Interviewer: The target is a UPF0033 domain-containing protein from Alphaproteobacteria, possibly just one domain of it, and the binder is a 69-residue minibinder.

The target sequence is: MTDAANVLDLEGLKCPLPVLRTRKALGRIAPGGRLVVRCTDPMSVIDIPHLCQETGDTLEGREEAGGVLVFTIRRQG

The starting binder is: SNERVVAQELAFPESERERLLIIRTVKSMIRYNKRYARNLRKAGETRKAQYVENSVRLLQMVLAALEAQ

The predicted pose of the binder on its target:
Amino acid sequence: MTDAANVLDLEGLKCPLPVLRTRKALGRIAPGGRLVVRCTDPMSVIDIPHLCQETGDTLEGREEAGGVLVFTIRRQG
Amino acid sequence: SNERVVAQELAFPESERERLLIIRTVKSMIRYNKRYARNLRKAGETRKAQYVENSVRLLQMVLAALEAQ
Repeated sequence: MTDAANVLDLEGLKCPLPVLRTRKALGRIAPGGRLVVRCTDPMSVIDIPHLCQETGDTLEGREEAGGVLVFTIRRQG
Repeated sequence: SNERVVAQELAFPESERERLLIIRTVKSMIRYNKRYARNLRKAGETRKAQYVENSVRLLQMVLAALEAQ
């Protein structure tokens, strides 16, 4: 695998599943790695940034297109 | 079935340590989103507040299930 991107597709899942899945995925990523999370639950606007504050990981970006929220998170360490 | 999907997620903790970490996360989400819902109601954002309150209710059910394990 030459692609370093980690993509987690959580479209259609509702609170609390996007946060629980994201937390589990972050635990599998080495410090400095990135996780891209795609979700559609409006609660993700609040829940994902809050998760990042709790874990100490950096929320590098949030994009929204066509009802899909895309968060880019950098694992700290 | 959102409740069924949430129940499947609750079965996924593979250790007591993982279960406790999930409980901690859910408790934090409940606290944070209760405050957010109150602030939304104060700002007159009633529909958004109700959506957040429904999510808090679901989180409380998840917490109860996790703590019963």

What is the site like?

Designer: The structures are all computed, and each effect I describe reflects a calculated assessment of the interface, with nothing measured. The target offers a nonpolar patch around Cys15, Pro16, Leu17, Val19 and Leu20, and another at Pro42, Met43 and Ile46. Beside them lie the basic Arg21, Arg23 and Lys24, and a polar helix face bearing Asp47, His50 and Glu54. The binder meets this surface with three helices.

Interviewer: The starting binder is the current lead. What does Ser28→Thr, in its second helix, do?

Designer: It is predicted to leave binding about the same. Ser28 hydrogen-bonds to the target's His50 and Glu54, whereas threonine only grazes Glu54, and binder Arg24 comes near the similarly charged target Arg23. Exposed hydrogen bonds compete with water, which may be why losing these costs so little. Serine stays.

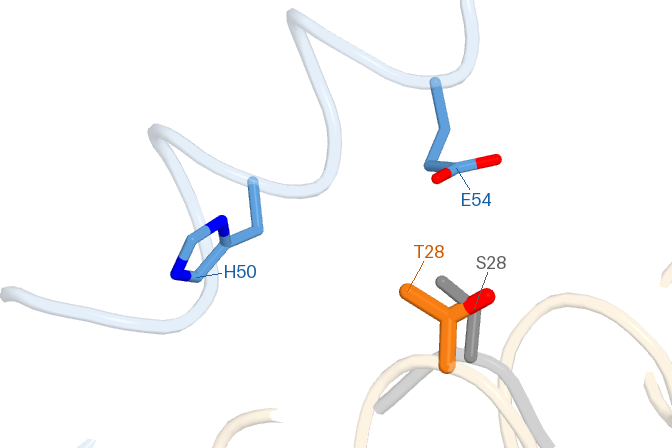
Ser28→Thr beside target His50 and Glu54, with the old side chain gray, the new one orange and target residues blue. These views use one predicted model apiece and draw its polar contacts as dashes; some don't hold up in repeat predictions, and the text doesn't count them.

Interviewer: And Tyr36→Trp, farther along that helix?

Designer: The calculation has no real preference, so tyrosine remains. Either ring rests on the target's Ile46, suggesting that tyrosine already covers what is useful there. Binder Tyr32 also gains packing and a hydrogen bond with target Asp47, without a net benefit.

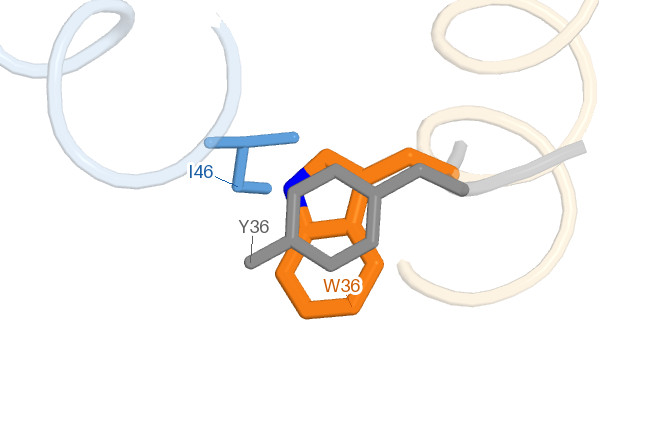
Tyr36→Trp next to target Ile46.

Interviewer: How does Tyr51→Met fare in the third helix?

Designer: That swap is predicted to strengthen binding, and the design becomes the current lead. Tyrosine hydrogen-bonds to target Asp41 and lies against Pro42 and Met43, while methionine here keeps only Met43. Elsewhere, binder Glu18 gains contact with target Lys24 and a salt bridge to target Arg28, and binder Ser28 settles against target Glu54, although binder Ser55 and Leu59 leave target Cys15. A flexible nonpolar side chain may let the whole binder seat better than the rigid ring allows.

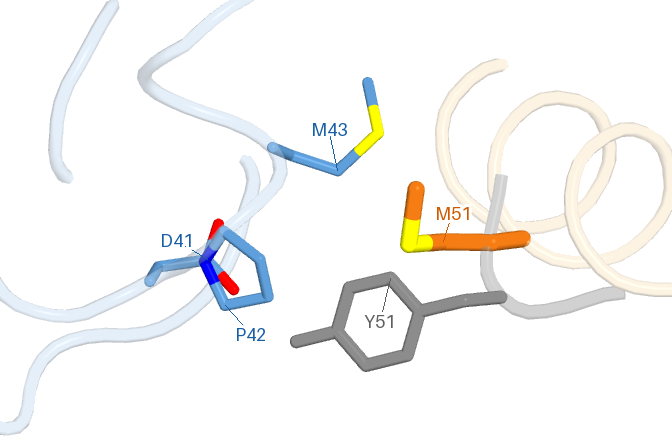
Tyr51→Met with target Asp41, Pro42 and Met43.

Interviewer: With Met51 in place, what about Leu10→His in the first helix?

Designer: It is predicted to be tolerated, without a gain, and is not kept. Leucine lies against the target's Leu17 and Leu20. Histidine instead makes a backbone hydrogen bond with target Lys24, and binder Glu9 loses contact with Leu17. The polar gain may roughly offset the lost packing.

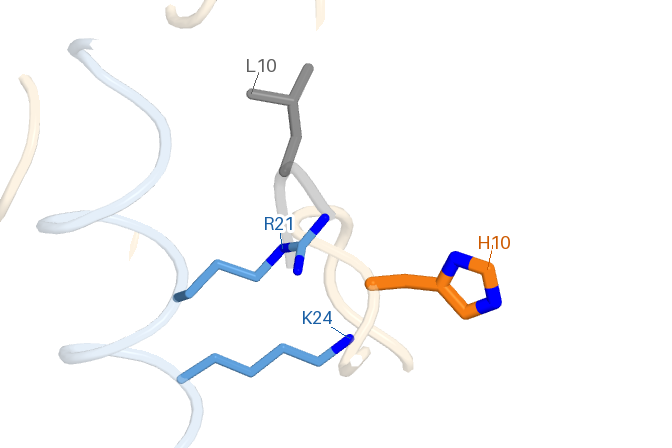
Leu10→His near target Arg21 and Lys24, with the old binder laid onto the new pose.

Interviewer: What happens with Tyr32→His in the second helix?

Designer: This design is predicted to bind more tightly and takes over as the current lead. Both rings sit against the target's His50. With histidine, binder Ser28 gains a backbone hydrogen bond with His50, while the salt bridge from binder Glu18 to target Arg28 disappears. My inference is that the smaller ring preserves the packing and lets this stretch of helix fit more closely.

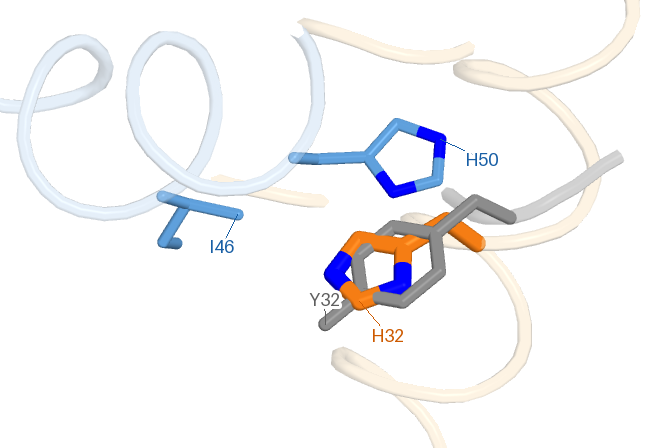
Tyr32→His alongside target Ile46 and His50.

Interviewer: And Glu3→Ala, near the start of the binder?

Designer: Predicted binding is essentially unchanged. Neither residue makes lasting contact with the target, so this end of the first helix probably contributes little. The current lead keeps glutamate.

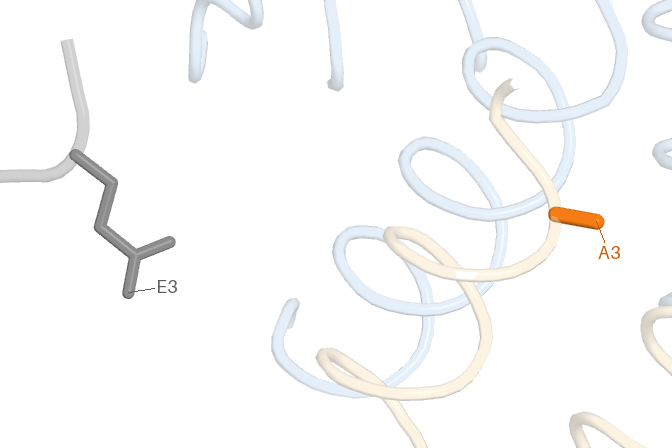
Glu3→Ala, with the old binder laid onto the new pose and no target residue close enough to draw.

Interviewer: What does Leu59→Asn do in the third helix?

Designer: It is predicted to weaken binding, so leucine stays. Leu59 presses on the target's Pro16, whereas asparagine only brushes Cys15 and Pro16. Binder Thr25 also loses its packing against target Arg23. A proline ring presents a nonpolar surface, and a polar amide is probably a poor substitute for leucine in covering it.

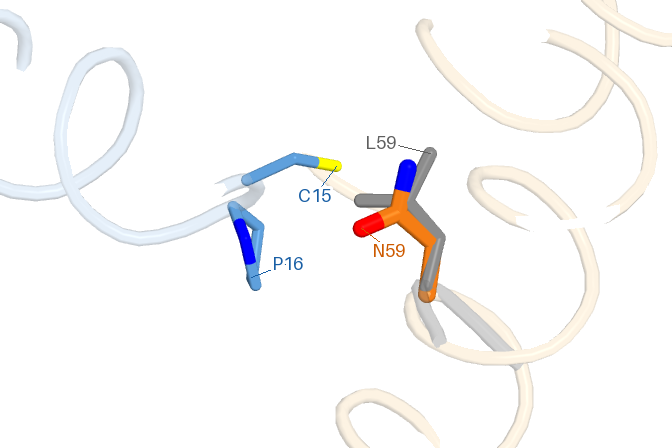
Leu59→Asn beside target Cys15 and Pro16.

Interviewer: How about Ile22→Ala in the second helix?

Designer: The calculation favors it, making this design the current lead. Isoleucine hardly meets the target's Leu20, yet alanine sits against it, because the binder shifts position. Binder Leu21 now reaches target Arg23, binder Thr25 reaches Leu20, and binder Met29 reaches target Pro16. The bulky, branched isoleucine may hold the helix in a less snug arrangement, so that trimming it lets its neighbors engage.

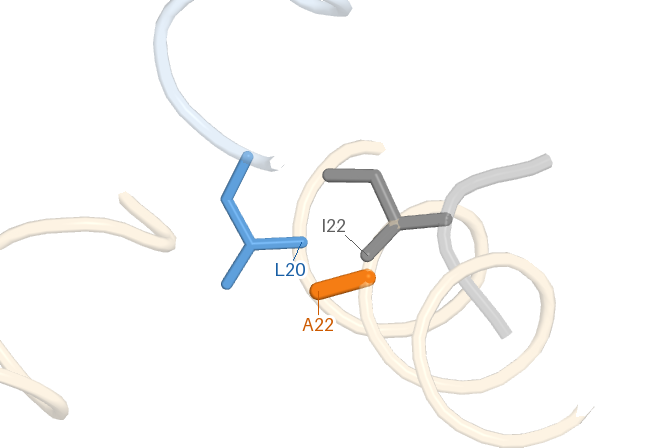
Ile22→Ala with target Leu20.

Interviewer: What comes of reversing a charge in the third helix, with Arg57→Glu?

Designer: The swap is predicted to be neutral and is left out. Neither side chain engages the target steadily, which likely explains why the sign of the charge matters so little.

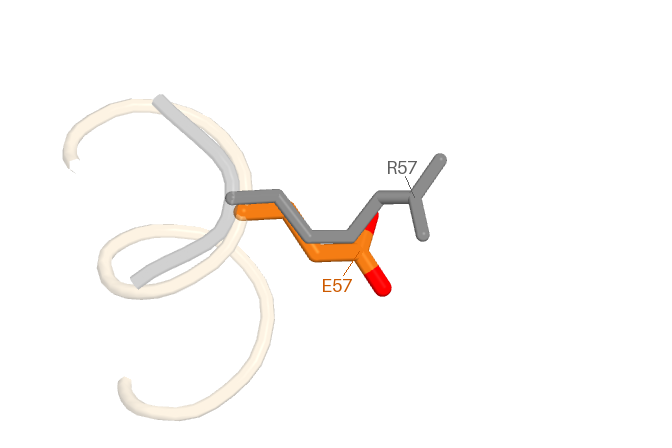
Arg57→Glu, with no target residue near enough to be shown.

Interviewer: And Val52→Ser in the same helix?

Designer: That is predicted to be severely damaging. Valine nestles against the target's Met43, which serine scarcely reaches. The losses then spread: binder Ser55 leaves Met43, binder Ala22 leaves target Leu20, and binder Glu18 loses its salt bridge to target Lys24. This suggests that valine's small hydrophobic contact helps position the binder across both patches, a job that a shorter, polar side chain does poorly. Val52 is retained.

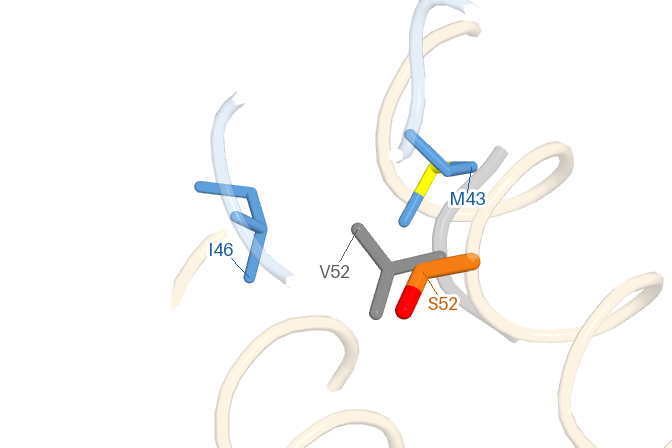
Val52→Ser near target Met43 and Ile46.

Interviewer: Staying in that helix, what about Leu58→Gln?

Designer: It is predicted to be tolerated, though it brings no advantage and leucine stays. Leu58 lies against the target's Cys15, and glutamine only skims it. No other contact changes, so this one seems peripheral. A polar replacement appears to cost less here than at positions 52 and 59, where other contacts go with it.

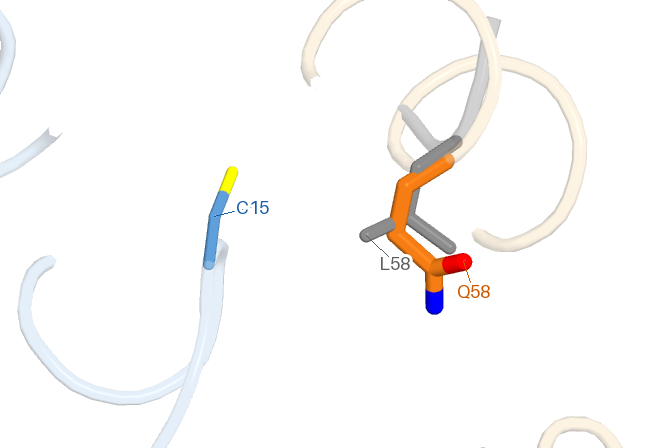
Leu58→Gln next to target Cys15.

Interviewer: How does Thr25→Tyr fare in the second helix?

Designer: This design is predicted to bind more weakly and is set aside. Threonine fits against the target's Leu20 and Arg23 and hydrogen-bonds to Arg23. Tyrosine touches Arg23 and Glu54, but gives up Leu20 and the hydrogen bond. The binder shifts, and its Asn2, Val5 and Val6 gain contacts along target Cys15 to Leu17. Meanwhile its Glu18, Leu21 and Ala22 lose their links to target Lys24, Arg23 and Leu20, respectively. The large ring probably levers the second helix out of place.

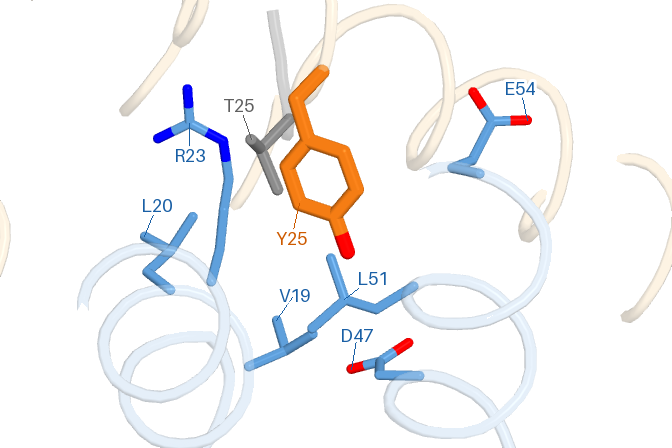
Thr25→Tyr among target Val19, Leu20, Arg23, Asp47, Leu51 and Glu54.

Interviewer: What about Glu9→Val in the first helix?

Designer: It is predicted to be advantageous, and the design becomes the current lead. Glu9 forms a salt bridge with target Arg21 in the starting binder, but by this stage has no stable partner on the target. Valine tucks against the target's Pro16, Leu17 and Leu20. Binder Gln8 also gains Leu17, and binder Val26 gains Pro16. In exchange, binder Ala22 leaves Leu20, Thr25 loses packing with target Arg23, and Ser28 loses its backbone hydrogen bond with target His50. Covering the hydrophobic patch plausibly outweighs those losses.

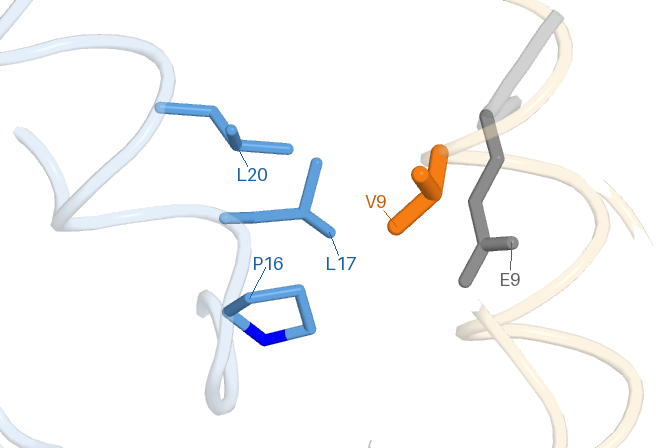
Glu9→Val with target Pro16, Leu17 and Leu20.

Interviewer: With Val9 present, how does Arg57→Glu do?

Designer: Again, the calculation neither favors nor disfavors it. Position 57 still has no persistent contact with the target as either residue, and arginine stays.

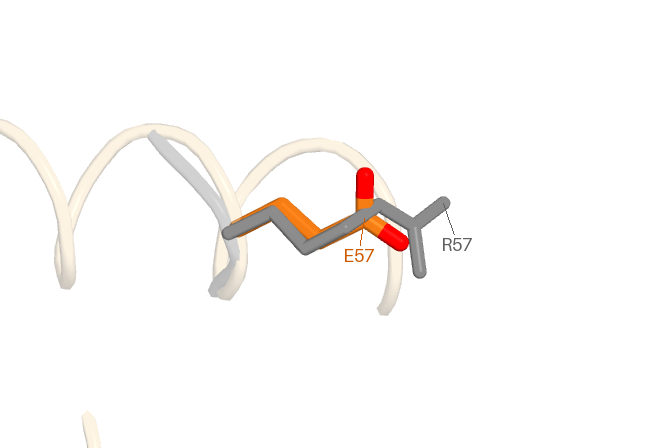
Arg57→Glu, with no target residue within drawing range.

Interviewer: And Phe12→Leu in the first helix?

Designer: Binding is predicted to stay about level, so the swap is not adopted. Phenylalanine spans the target's Leu20, Arg21 and Lys24. Leucine keeps Leu20 and Arg21, while binder Val26 slips off target Pro16. A sizable aliphatic side chain appears able to do most of the ring's work.

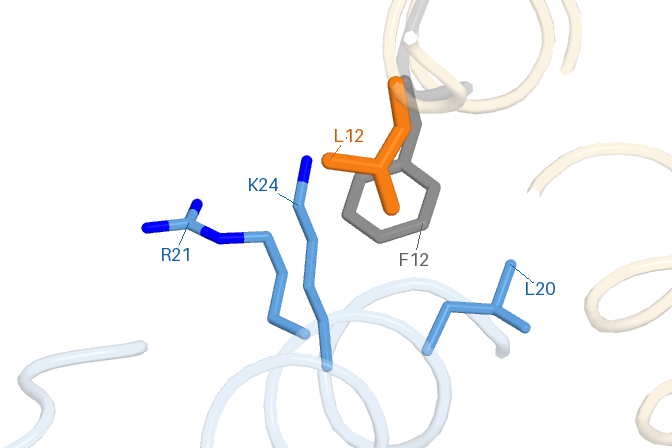
Phe12→Leu beside target Leu20, Arg21 and Lys24.

Interviewer: What does Val26→Trp do in the second helix?

Designer: It is predicted to weaken binding greatly, and valine stays. Valine touches the target's Pro16, while tryptophan spreads over Pro16, Val19 and Leu20. Binder Val5, Ser28 and Met29 gain contacts too, but binder Val9 loses target Pro16 and Leu17, and binder Glu18 loses its salt bridge to target Lys24. Tryptophan likely crowds Val9 off a patch it already fills well.

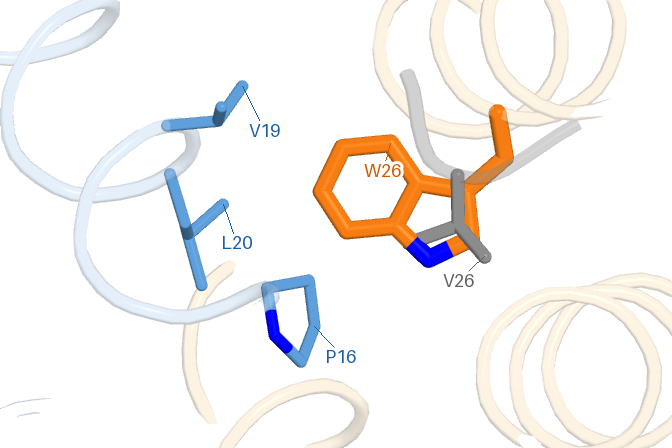
Val26→Trp with target Pro16, Val19 and Leu20.

Interviewer: Which design comes out best overall?

Designer: The one carrying Tyr51→Met, Tyr32→His, Ile22→Ala and Glu9→Val. It is predicted to bind far more tightly than the starting binder, and its interface is modelled with confidence.

Its sequence is: SNERVVAQVLAFPESERERLLAIRTVKSMIRHNKRYARNLRKAGETRKAQMVENSVRLLQMVLAALEAQ

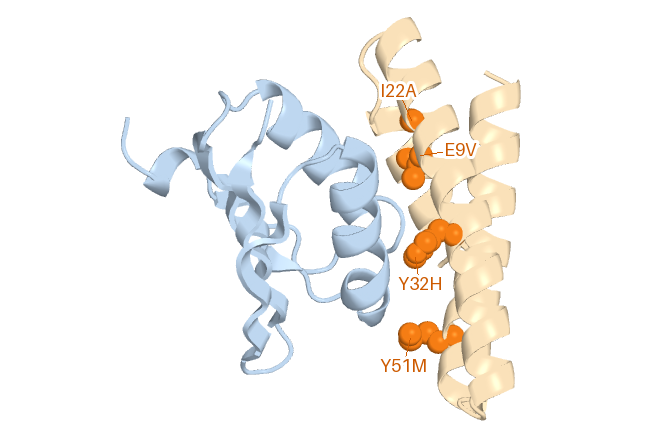
The whole final complex, with the target pale blue, the binder pale orange and the side chains that differ from the start as orange spheres.

Interviewer: So what does this target want from a binder?

Designer: The predictions favor modestly sized nonpolar side chains over both hydrophobic patches. Binder Val9, Val26, Met29 and Leu59 gather around target Pro16, and phenylalanine or leucine at binder position 12 covers target Leu20. Binder Met51 and Val52 cover target Met43.

Along the second helix, they favor compact residues: alanine at 22, threonine at 25 to hydrogen-bond with target Arg23, and histidine at 32 against target His50. Binder Glu14 and Glu18 pair with target Lys24, and binder Asn33 with target Asp47, though no swap tests those directly. Positions 3, 10, 28, 36, 57 and 58 appear indifferent to the replacements tried.

The predictions argue against small polar residues at 52 and 59, a glutamate at 9, and large aromatic rings at 25 and 26, even where such a ring touches more of the target.